Fitting a helical minibinder to a YpoC-like protein

An exposed phenylalanine and isoleucine offer a binder something oily to cover, but at this site they lie among charged and polar groups that need either water or a partner. That was the problem posed by a YpoC-like domain-containing protein from Alkalihalophilus. All structures and outcomes here were computed rather than measured, with each effect judged by comparing predicted interfaces.

The target sequence, possibly one domain of the protein: MKYSLPSNFRCEPFYNRSQSIVICSDDKPFERRLLSSYFYYDITEEERPWENPASFLPQMFVLWREREAELRSFFQKRDGKNGRMLMIAMTAVFIDALFWLNKKKVGQLQDIEAAAARLKHKPVNIEERLRFILIKPESYHSFTQLRALMNELEKLTARSKAMGEL

The starting 66-residue minibinder: GMTLKEFLRQKVEDYRDVPKIAELLQIIIDNVDDPDELFTRSLKVVAKNRKLLKEFADFMDRLYYQ

The two are predicted to dock like this:
């Protein structure tokens, strides 16, 4: 099945503002879909992960740990192009995980930093930290912030699980 | 000689009439030995201005790559 990219998702750095992108439903594993088609599940509403985040979030944290090592290597080699590409992908994964933890889909990307700040369960200073990452994903400091944000999100997820809220 | 902190304290006084710059200089003084705190506090000062935020990001990258 093919999906057009909705206009409310045509935001840099994830998608080009001037292009319509067709998203194809295929047999890719969950993790590969997240990395190749940003916000796939929010756009298509397949599986509706925000309705059962406990079934999906652990896989996203495993994915992060695997890709964190790769990001570290890119920054050590000063490979800014590949670093930027993977940072954009993993920032999309972080945004999905953050919203799904709050049992919400990502509805649009305009002002996503402000929308994140309105969530009940969120890292401290999320709006400023996410804004920094989105303005320059290839920055080493964006990588350190994303790493910190992922760790904080995992702790929030564990707390929500322990309190029976997932 | 004059320490980096002593030099920066002199610059804070030199910029007392430009509060944003003086605030950033003071953040550097207070956090020179804690790069994460330096980043966090500086980010709060510049985050609402996209031009300053981009310039800050470029500056921090220059420090990292020197």
């Amino acid at each position: 099945m093919k999906y057009s990219l909705p206009s409310n998702f045509r935001c840099e750095p994830f998608y080009n503002r001037s292009q319509s992108i067709v998203i194809c439903s295929d047999d890719k594993p969950f993790e590969r879909r997240l990395l190749s088609s940003y916000f796939y599940y929010d756009i298509t509403e397949e599986e509706r992960p925000w309705e059962n985040p406990a079934s999906f979030l652990p896989q996203m944290f495993v994915l992060w740990r695997e890709r964190e090592a790769e990001l570290r290597s890119f920054f050590q080699k000063r490979d800014g192009k590949n670093g930027r590409m993977l940072m954009i992908a993993m920032t999309a994964v972080f945004i999905d995980a953050l919203f799904w933890l709050n049992k919400k889909k990502v509805g649009q990307l305009q002002d996503i930093e402000a929308a994140a700040a309105r969530l009940k369960h969120k890292p401290v200073n999320i709006e400023e930290r996410l804004r920094f990452i989105l303005i320059k994903p290839e920055s080493y400091h964006s990588f350190t912030q994303l790493r910190a944000l992922m760790n904080e999100l995992e702790k929030l997820t564990a707390r929500s699980k322990a309190m029976g809220e997932l | 000689g004059m320490t980096l902190k002593e030099f920066l304290r002199q610059k804070v006084e030199d910029y007392r009439d430009v509060p944003k710059i003086a605030e950033l200089l003071q953040i550097i003084i207070d956090n020179v030995d804690d790069p994460d705190e330096l980043f966090t506090r500086s980010l709060k000062v510049v985050a609402k201005n996209r031009k300053l935020l981009k310039e800050f990001a470029d500056f921090m990258d220059r420090l990292y790559y020197q």

Each round edited the incumbent, the best binder so far.

Round 1 tried Leu43Phe + Asp61Ala. Leu43, on binder helix 3, lay against target Glu128, Arg129 and Phe132, while Asp61, on helix 4, made a salt bridge to target Lys136 and a hydrogen bond to Ser139. The pair was expected to reduce affinity sharply. No reliable pose emerged, leaving crowding and lost polar bonds as possible causes.

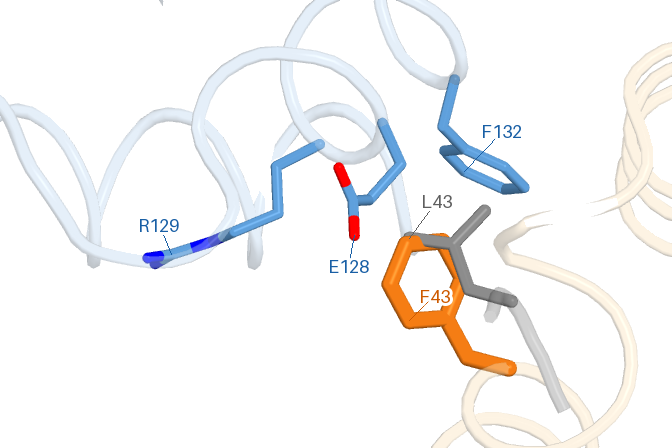
Leu43Phe beside target Glu128, Arg129 and Phe132, with the old side chain gray, the new one orange and target residues blue. Dashes in these pictures mark polar contacts in a single prediction; the text follows the consensus of the predictions, so the two can differ.

Round 2 tried Lys20Glu + Ala47Ser + Phe56Leu. Lys20 on helix 2 had no consistent target contact, Ala47 on helix 3 met target Glu128 and Arg131, and Phe56 on helix 4 touched target Phe132. These edits were expected to enhance affinity and were carried forward. Ser47 and Leu56 kept the same partners, while binder Asp61 traded its salt bridge for hydrogen bonds to the backbone of target Tyr140 and His141. The smaller leucine may have let helix 4 settle differently, though this round isolated no edit.

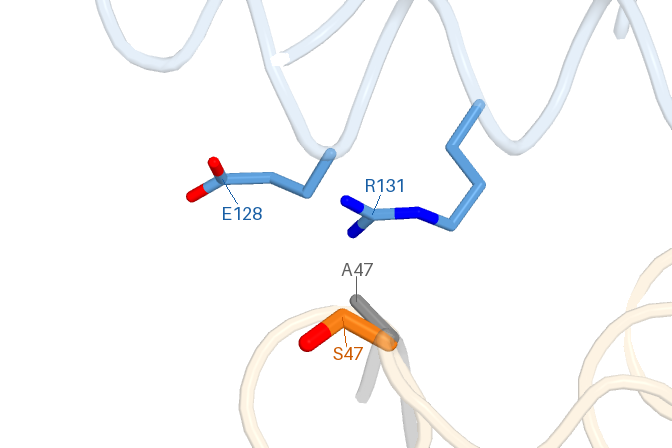
Ala47Ser with target Glu128 and Arg131.

In round 3, Asp61Glu lengthened the acid bonded to target Ser139, Tyr140 and His141. This was expected to reduce affinity greatly. Glutamate only grazed Ser139 and Tyr140, suggesting that its extra methylene put the same charge in an unsuitable place.

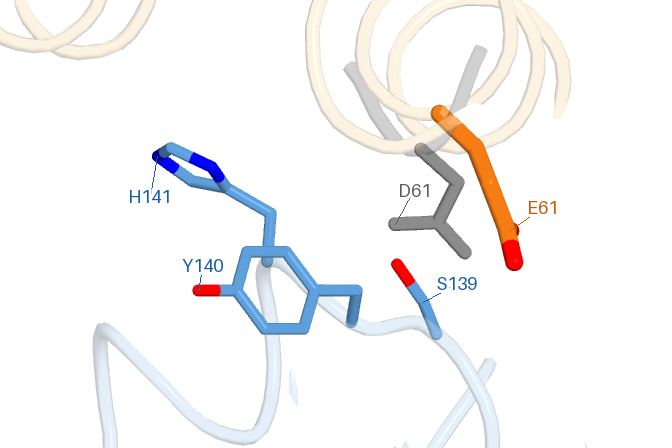
Asp61Glu with target Ser139, Tyr140 and His141.

Round 4, Leu56Met, replaced the leucine resting on target Phe132. It was expected to reduce affinity. Methionine scarcely reached the ring, and binder Asp61 lost its bond to target His141. A flexible, unbranched chain probably filled this space less well.

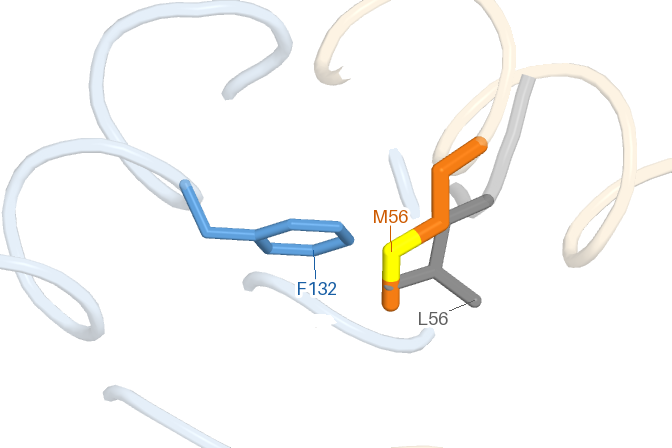
Leu56Met beside target Phe132.

Round 5 combined Asp61Glu + Tyr64Arg, at helix 4 positions that both touched target Tyr140. Together they were expected to reduce affinity substantially. Arg64 still met Tyr140, but Glu61 again lacked aspartate's hydrogen bonds, which could have been enough to explain the loss.

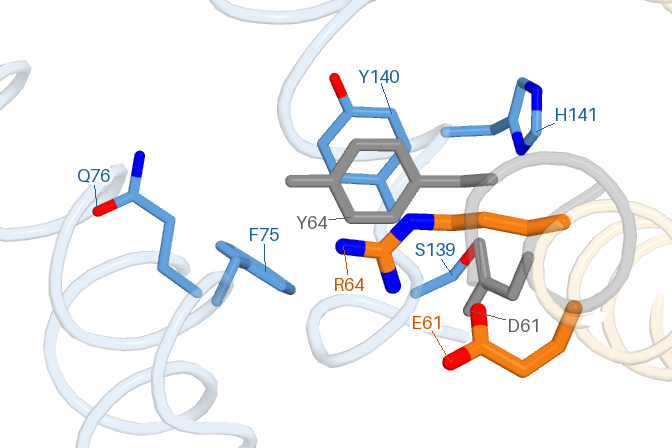
Asp61Glu + Tyr64Arg near target Phe75, Gln76, Ser139, Tyr140 and His141.

Round 6 made Tyr65Trp near the end of helix 4, where tyrosine lay against target Arg78 and hydrogen-bonded to it and to the Phe75 backbone. The swap was expected to reduce affinity steeply. Tryptophan stayed against Arg78 but made neither bond, perhaps because it is bulkier and has no hydroxyl.

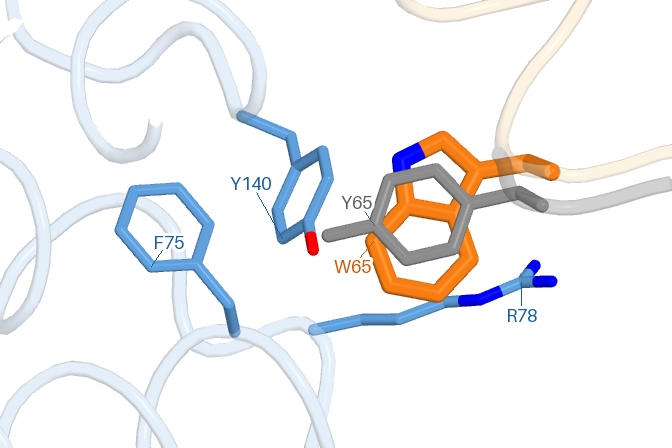
Tyr65Trp with target Phe75, Arg78 and Tyr140.

Round 7 brought Arg50Tyr + Lys54Asp + Ala57Ser to helix 4. Arg50 and Lys54 covered target Ile135, and Ala57 sat against target Phe132 and Lys136. The set was expected to reduce affinity greatly, and the binder could not be placed with confidence. Aspartate lacks lysine's long hydrocarbon stem and serine adds polarity, so the oily patch may have been poorly covered.

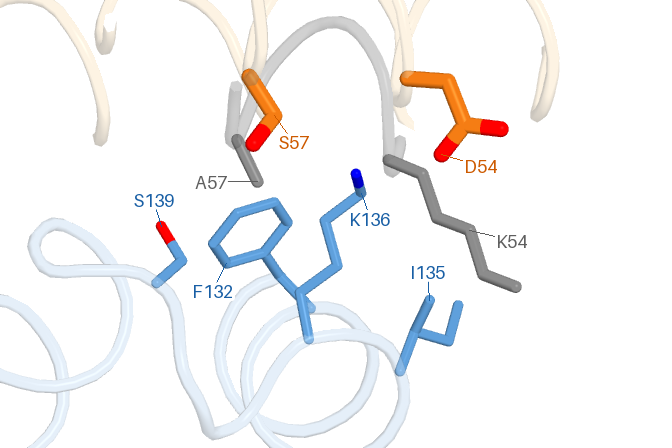
Lys54Asp + Ala57Ser near target Phe132, Ile135, Lys136 and Ser139.

Round 8 tested Arg62Glu + Tyr64Ala on the same helix. Arg62 had no regular target partner, and Tyr64 leaned on target Tyr140. The pair was expected to enhance affinity and joined the incumbent. Ala64 still touched Tyr140, so a large ring seemed unnecessary, but the unchanged contacts did not explain the gain.

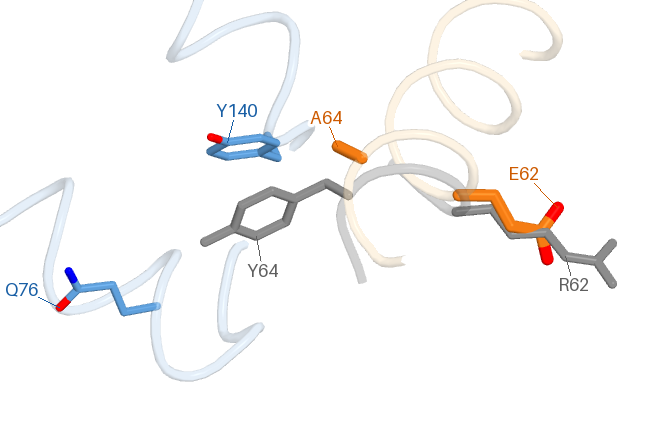
Arg62Glu + Tyr64Ala with target Gln76 and Tyr140.

Round 9 applied Phe39Leu + Leu43Phe + Lys54Arg. Phe39 on helix 3 spanned target Phe132, His141 and Gln145, Leu43 also bordered Phe132, and Lys54 lay on target Ile135. The combination was expected to reduce affinity sharply. Arg54 gained a hydrogen bond to the Ile135 backbone, but Leu39 missed His141 and binder Leu56 slipped off Phe132. Redistributing bulk around that ring may have spoiled the fit.

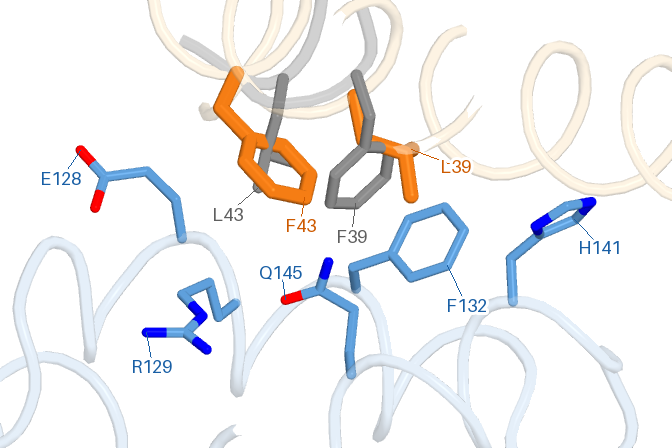
Phe39Leu + Leu43Phe with target Glu128, Arg129, Phe132, His141 and Gln145.

Round 10, Phe39Glu + Leu56Ala, altered side chains flanking target Phe132. It was expected to reduce affinity by a wide margin. There was no dependable pose, but adding a charge and removing hydrocarbon would plausibly leave that ring poorly sheltered.

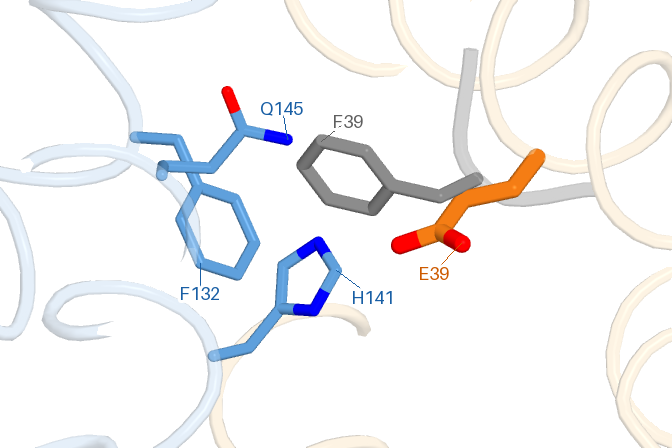
Phe39Glu near target Phe132, His141 and Gln145.

In round 11, Leu56Phe restored the starting residue where leucine met target Phe132. The reversal was expected to reduce affinity greatly, supporting a role for leucine in round 2. Phenylalanine still touched the ring, but binder Asp61 shifted from target Tyr140 and His141 toward Lys136, as though the extra bulk had reseated the helix.

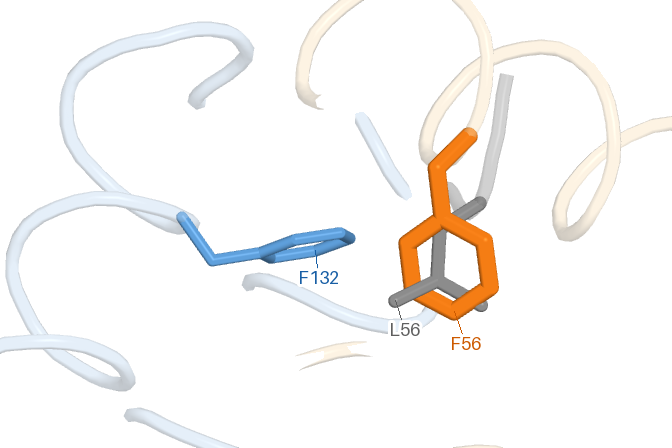
Leu56Phe beside target Phe132.

Round 12 paired Leu43Ala + Asp61Glu, changing the leucine over target Glu128, Arg129 and Phe132 and the aspartate bonded to Ser139 through His141. This was expected to reduce affinity severely, and the pose became uncertain. Glutamate had already fared badly alone, so alanine's share was unknown.

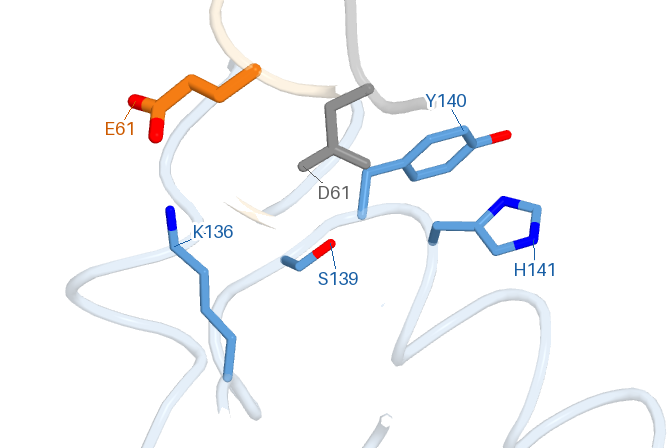
Asp61Glu, laid onto the earlier design's pose, with target Lys136, Ser139, Tyr140 and His141.

Round 13 tried Thr40Ser + Asp61Glu. Thr40 on helix 3 only brushed target Asn125, while Asp61 held the same hydrogen bonds. These edits were expected to reduce affinity sharply. No trustworthy placement resulted, and the longer acid was again the likelier cause.

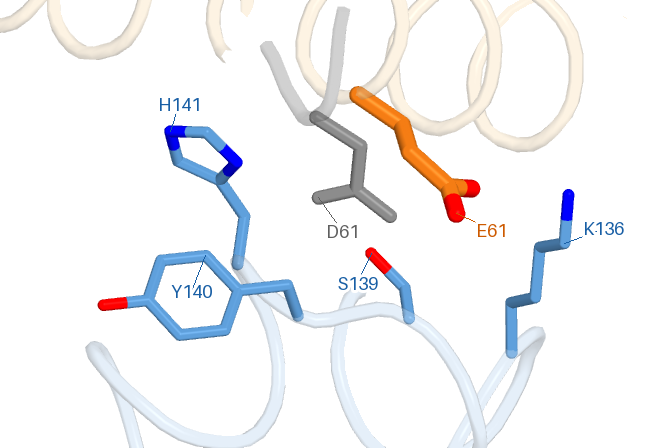
Asp61Glu near target Lys136, Ser139, Tyr140 and His141.

Round 14 made Ala22Ser on helix 2, where alanine had no lasting target contact. The edit was expected to enhance affinity and was kept. Ser22 also stayed off the target, yet binder Lys44, Leu53 and Asp61 settled against target Glu128, Phe132 and Lys136, respectively. Binder Phe39 left target His141 and Gln145, and Asp61 lost its Ser139 bond. The effect was presumably indirect, and the contacts did not reveal its cause.

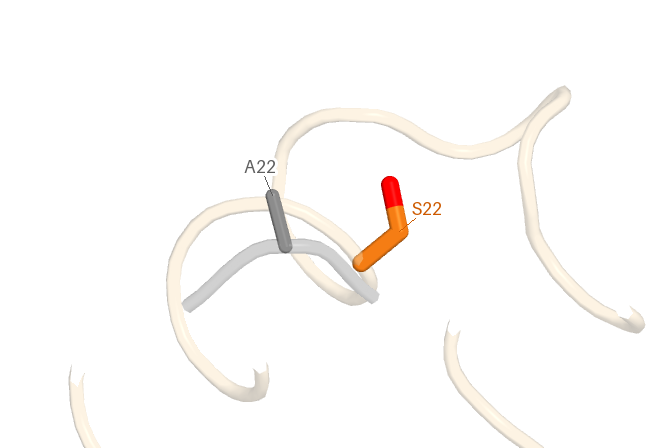
Ala22Ser, with the old binder laid onto the new pose and no target residue near enough to draw.

Round 15 tested Leu56Phe in this incumbent, whose leucine only skimmed target Phe132. It was expected to reduce affinity greatly. Phenylalanine made fuller contact with the ring, but binder Lys44 lost its salt bridge to target Glu128. Closer local packing apparently came at a cost elsewhere.

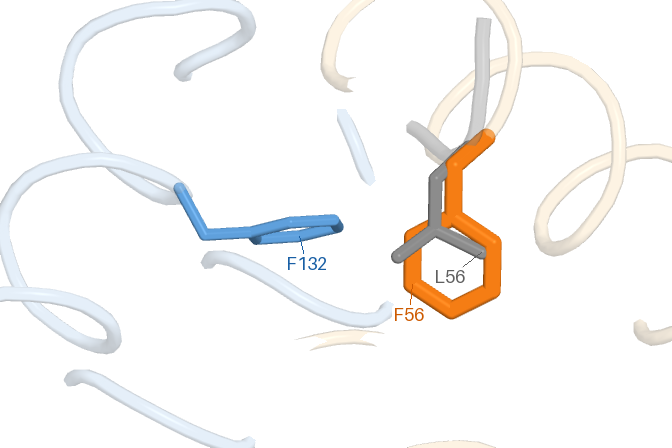
Leu56Phe with target Phe132.

Round 16 combined Ile28Val + Leu56Phe, changing a helix 2 residue outside the interface and the leucine near target Phe132. The pair was expected to reduce affinity substantially. Phe56 met the ring and the Lys44 salt bridge vanished again, so trimming position 28 evidently offered no rescue.

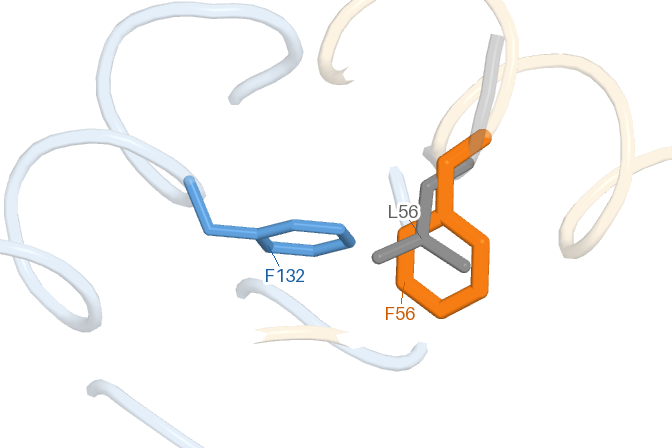
Leu56Phe next to target Phe132.

In round 17, Tyr65Thr shortened the residue that rested on target Arg78 and bonded to it through the binder backbone. This was expected to reduce affinity. Threonine hardly reached Arg78, suggesting that tyrosine's flat ring had supplied a useful surface for the arginine.

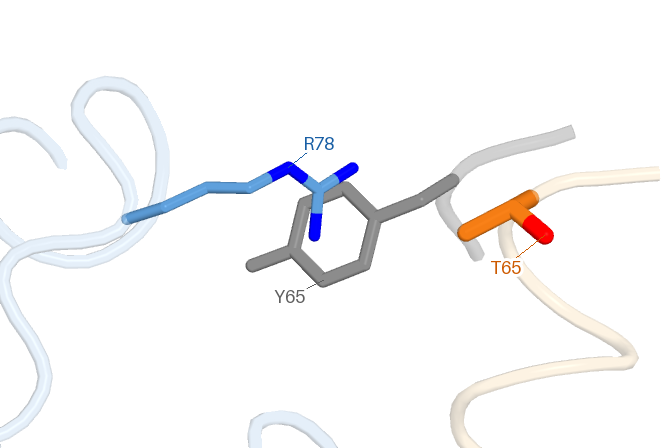
Tyr65Thr near target Arg78, with the old binder laid onto the new pose.

Round 18 tried Glu6Asp + Ile29Val + Leu56Phe. Glu6 on helix 1 and Ile29 on helix 2 had no stable target partners, and Leu56 lightly touched target Phe132. The set was expected to reduce affinity steeply. Phe56 pressed on the ring, binder Lys44 lost its salt bridge, and binder Arg50 left target Ile135 and lay near the similarly charged Arg131. Phenylalanine was the probable cause, given its effect alone.

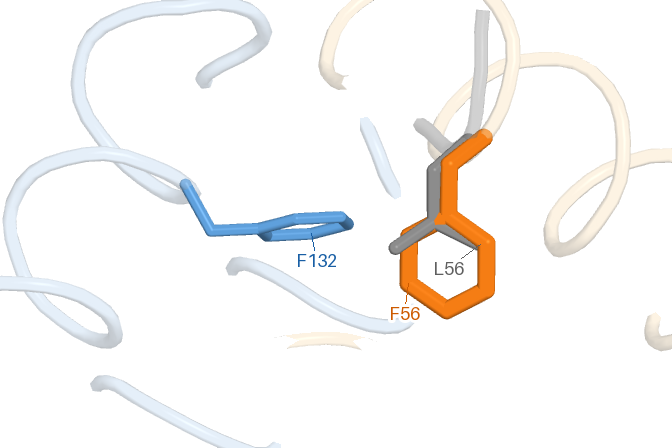
Leu56Phe alongside target Phe132.

The best design came from round 14 and carried Lys20Glu + Ala22Ser + Ala47Ser + Phe56Leu + Arg62Glu + Tyr64Ala. Together these edits were expected to enhance affinity greatly over the start, and the interface was confidently predicted.

Its sequence: GMTLKEFLRQKVEDYRDVPEISELLQIIIDNVDDPDELFTRSLKVVSKNRKLLKELADFMDELAYQ

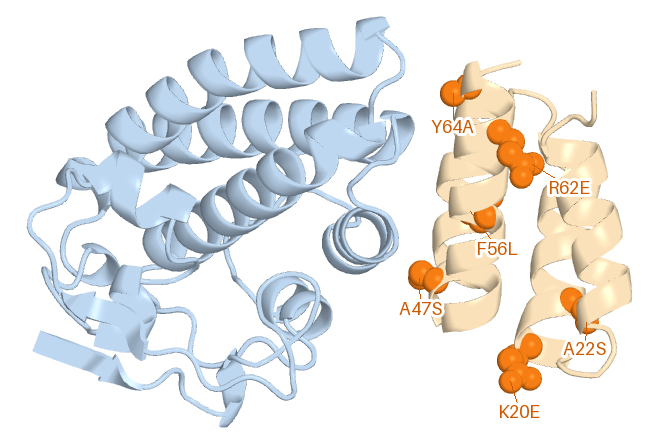
The final complex, with the target pale blue, the binder pale orange and side chains that differ from the start as orange spheres.

The predictions favored a fitted hydrophobic cover for target Phe132, made of binder Phe39, Leu43, Leu53 and Ala57, with long side chains at Arg50 and Lys54 over target Ile135. Around that patch they favored complementary charges: binder Lys44 for target Glu128, and binder Asp58 and Asp61 for target Lys136. Farther along, binder Met60, Ala64 and Tyr65 met target His141, Tyr140 and Arg78, respectively.

The clearest predicted preferences concerned size and shape: leucine over methionine or phenylalanine at binder position 56, aspartate over glutamate at 61, and tyrosine over tryptophan or threonine at 65. Alanine sufficed at 64. More tentatively, since those edits came in groups, the predictions argued against resizing Leu43 or putting acids against the oily patch.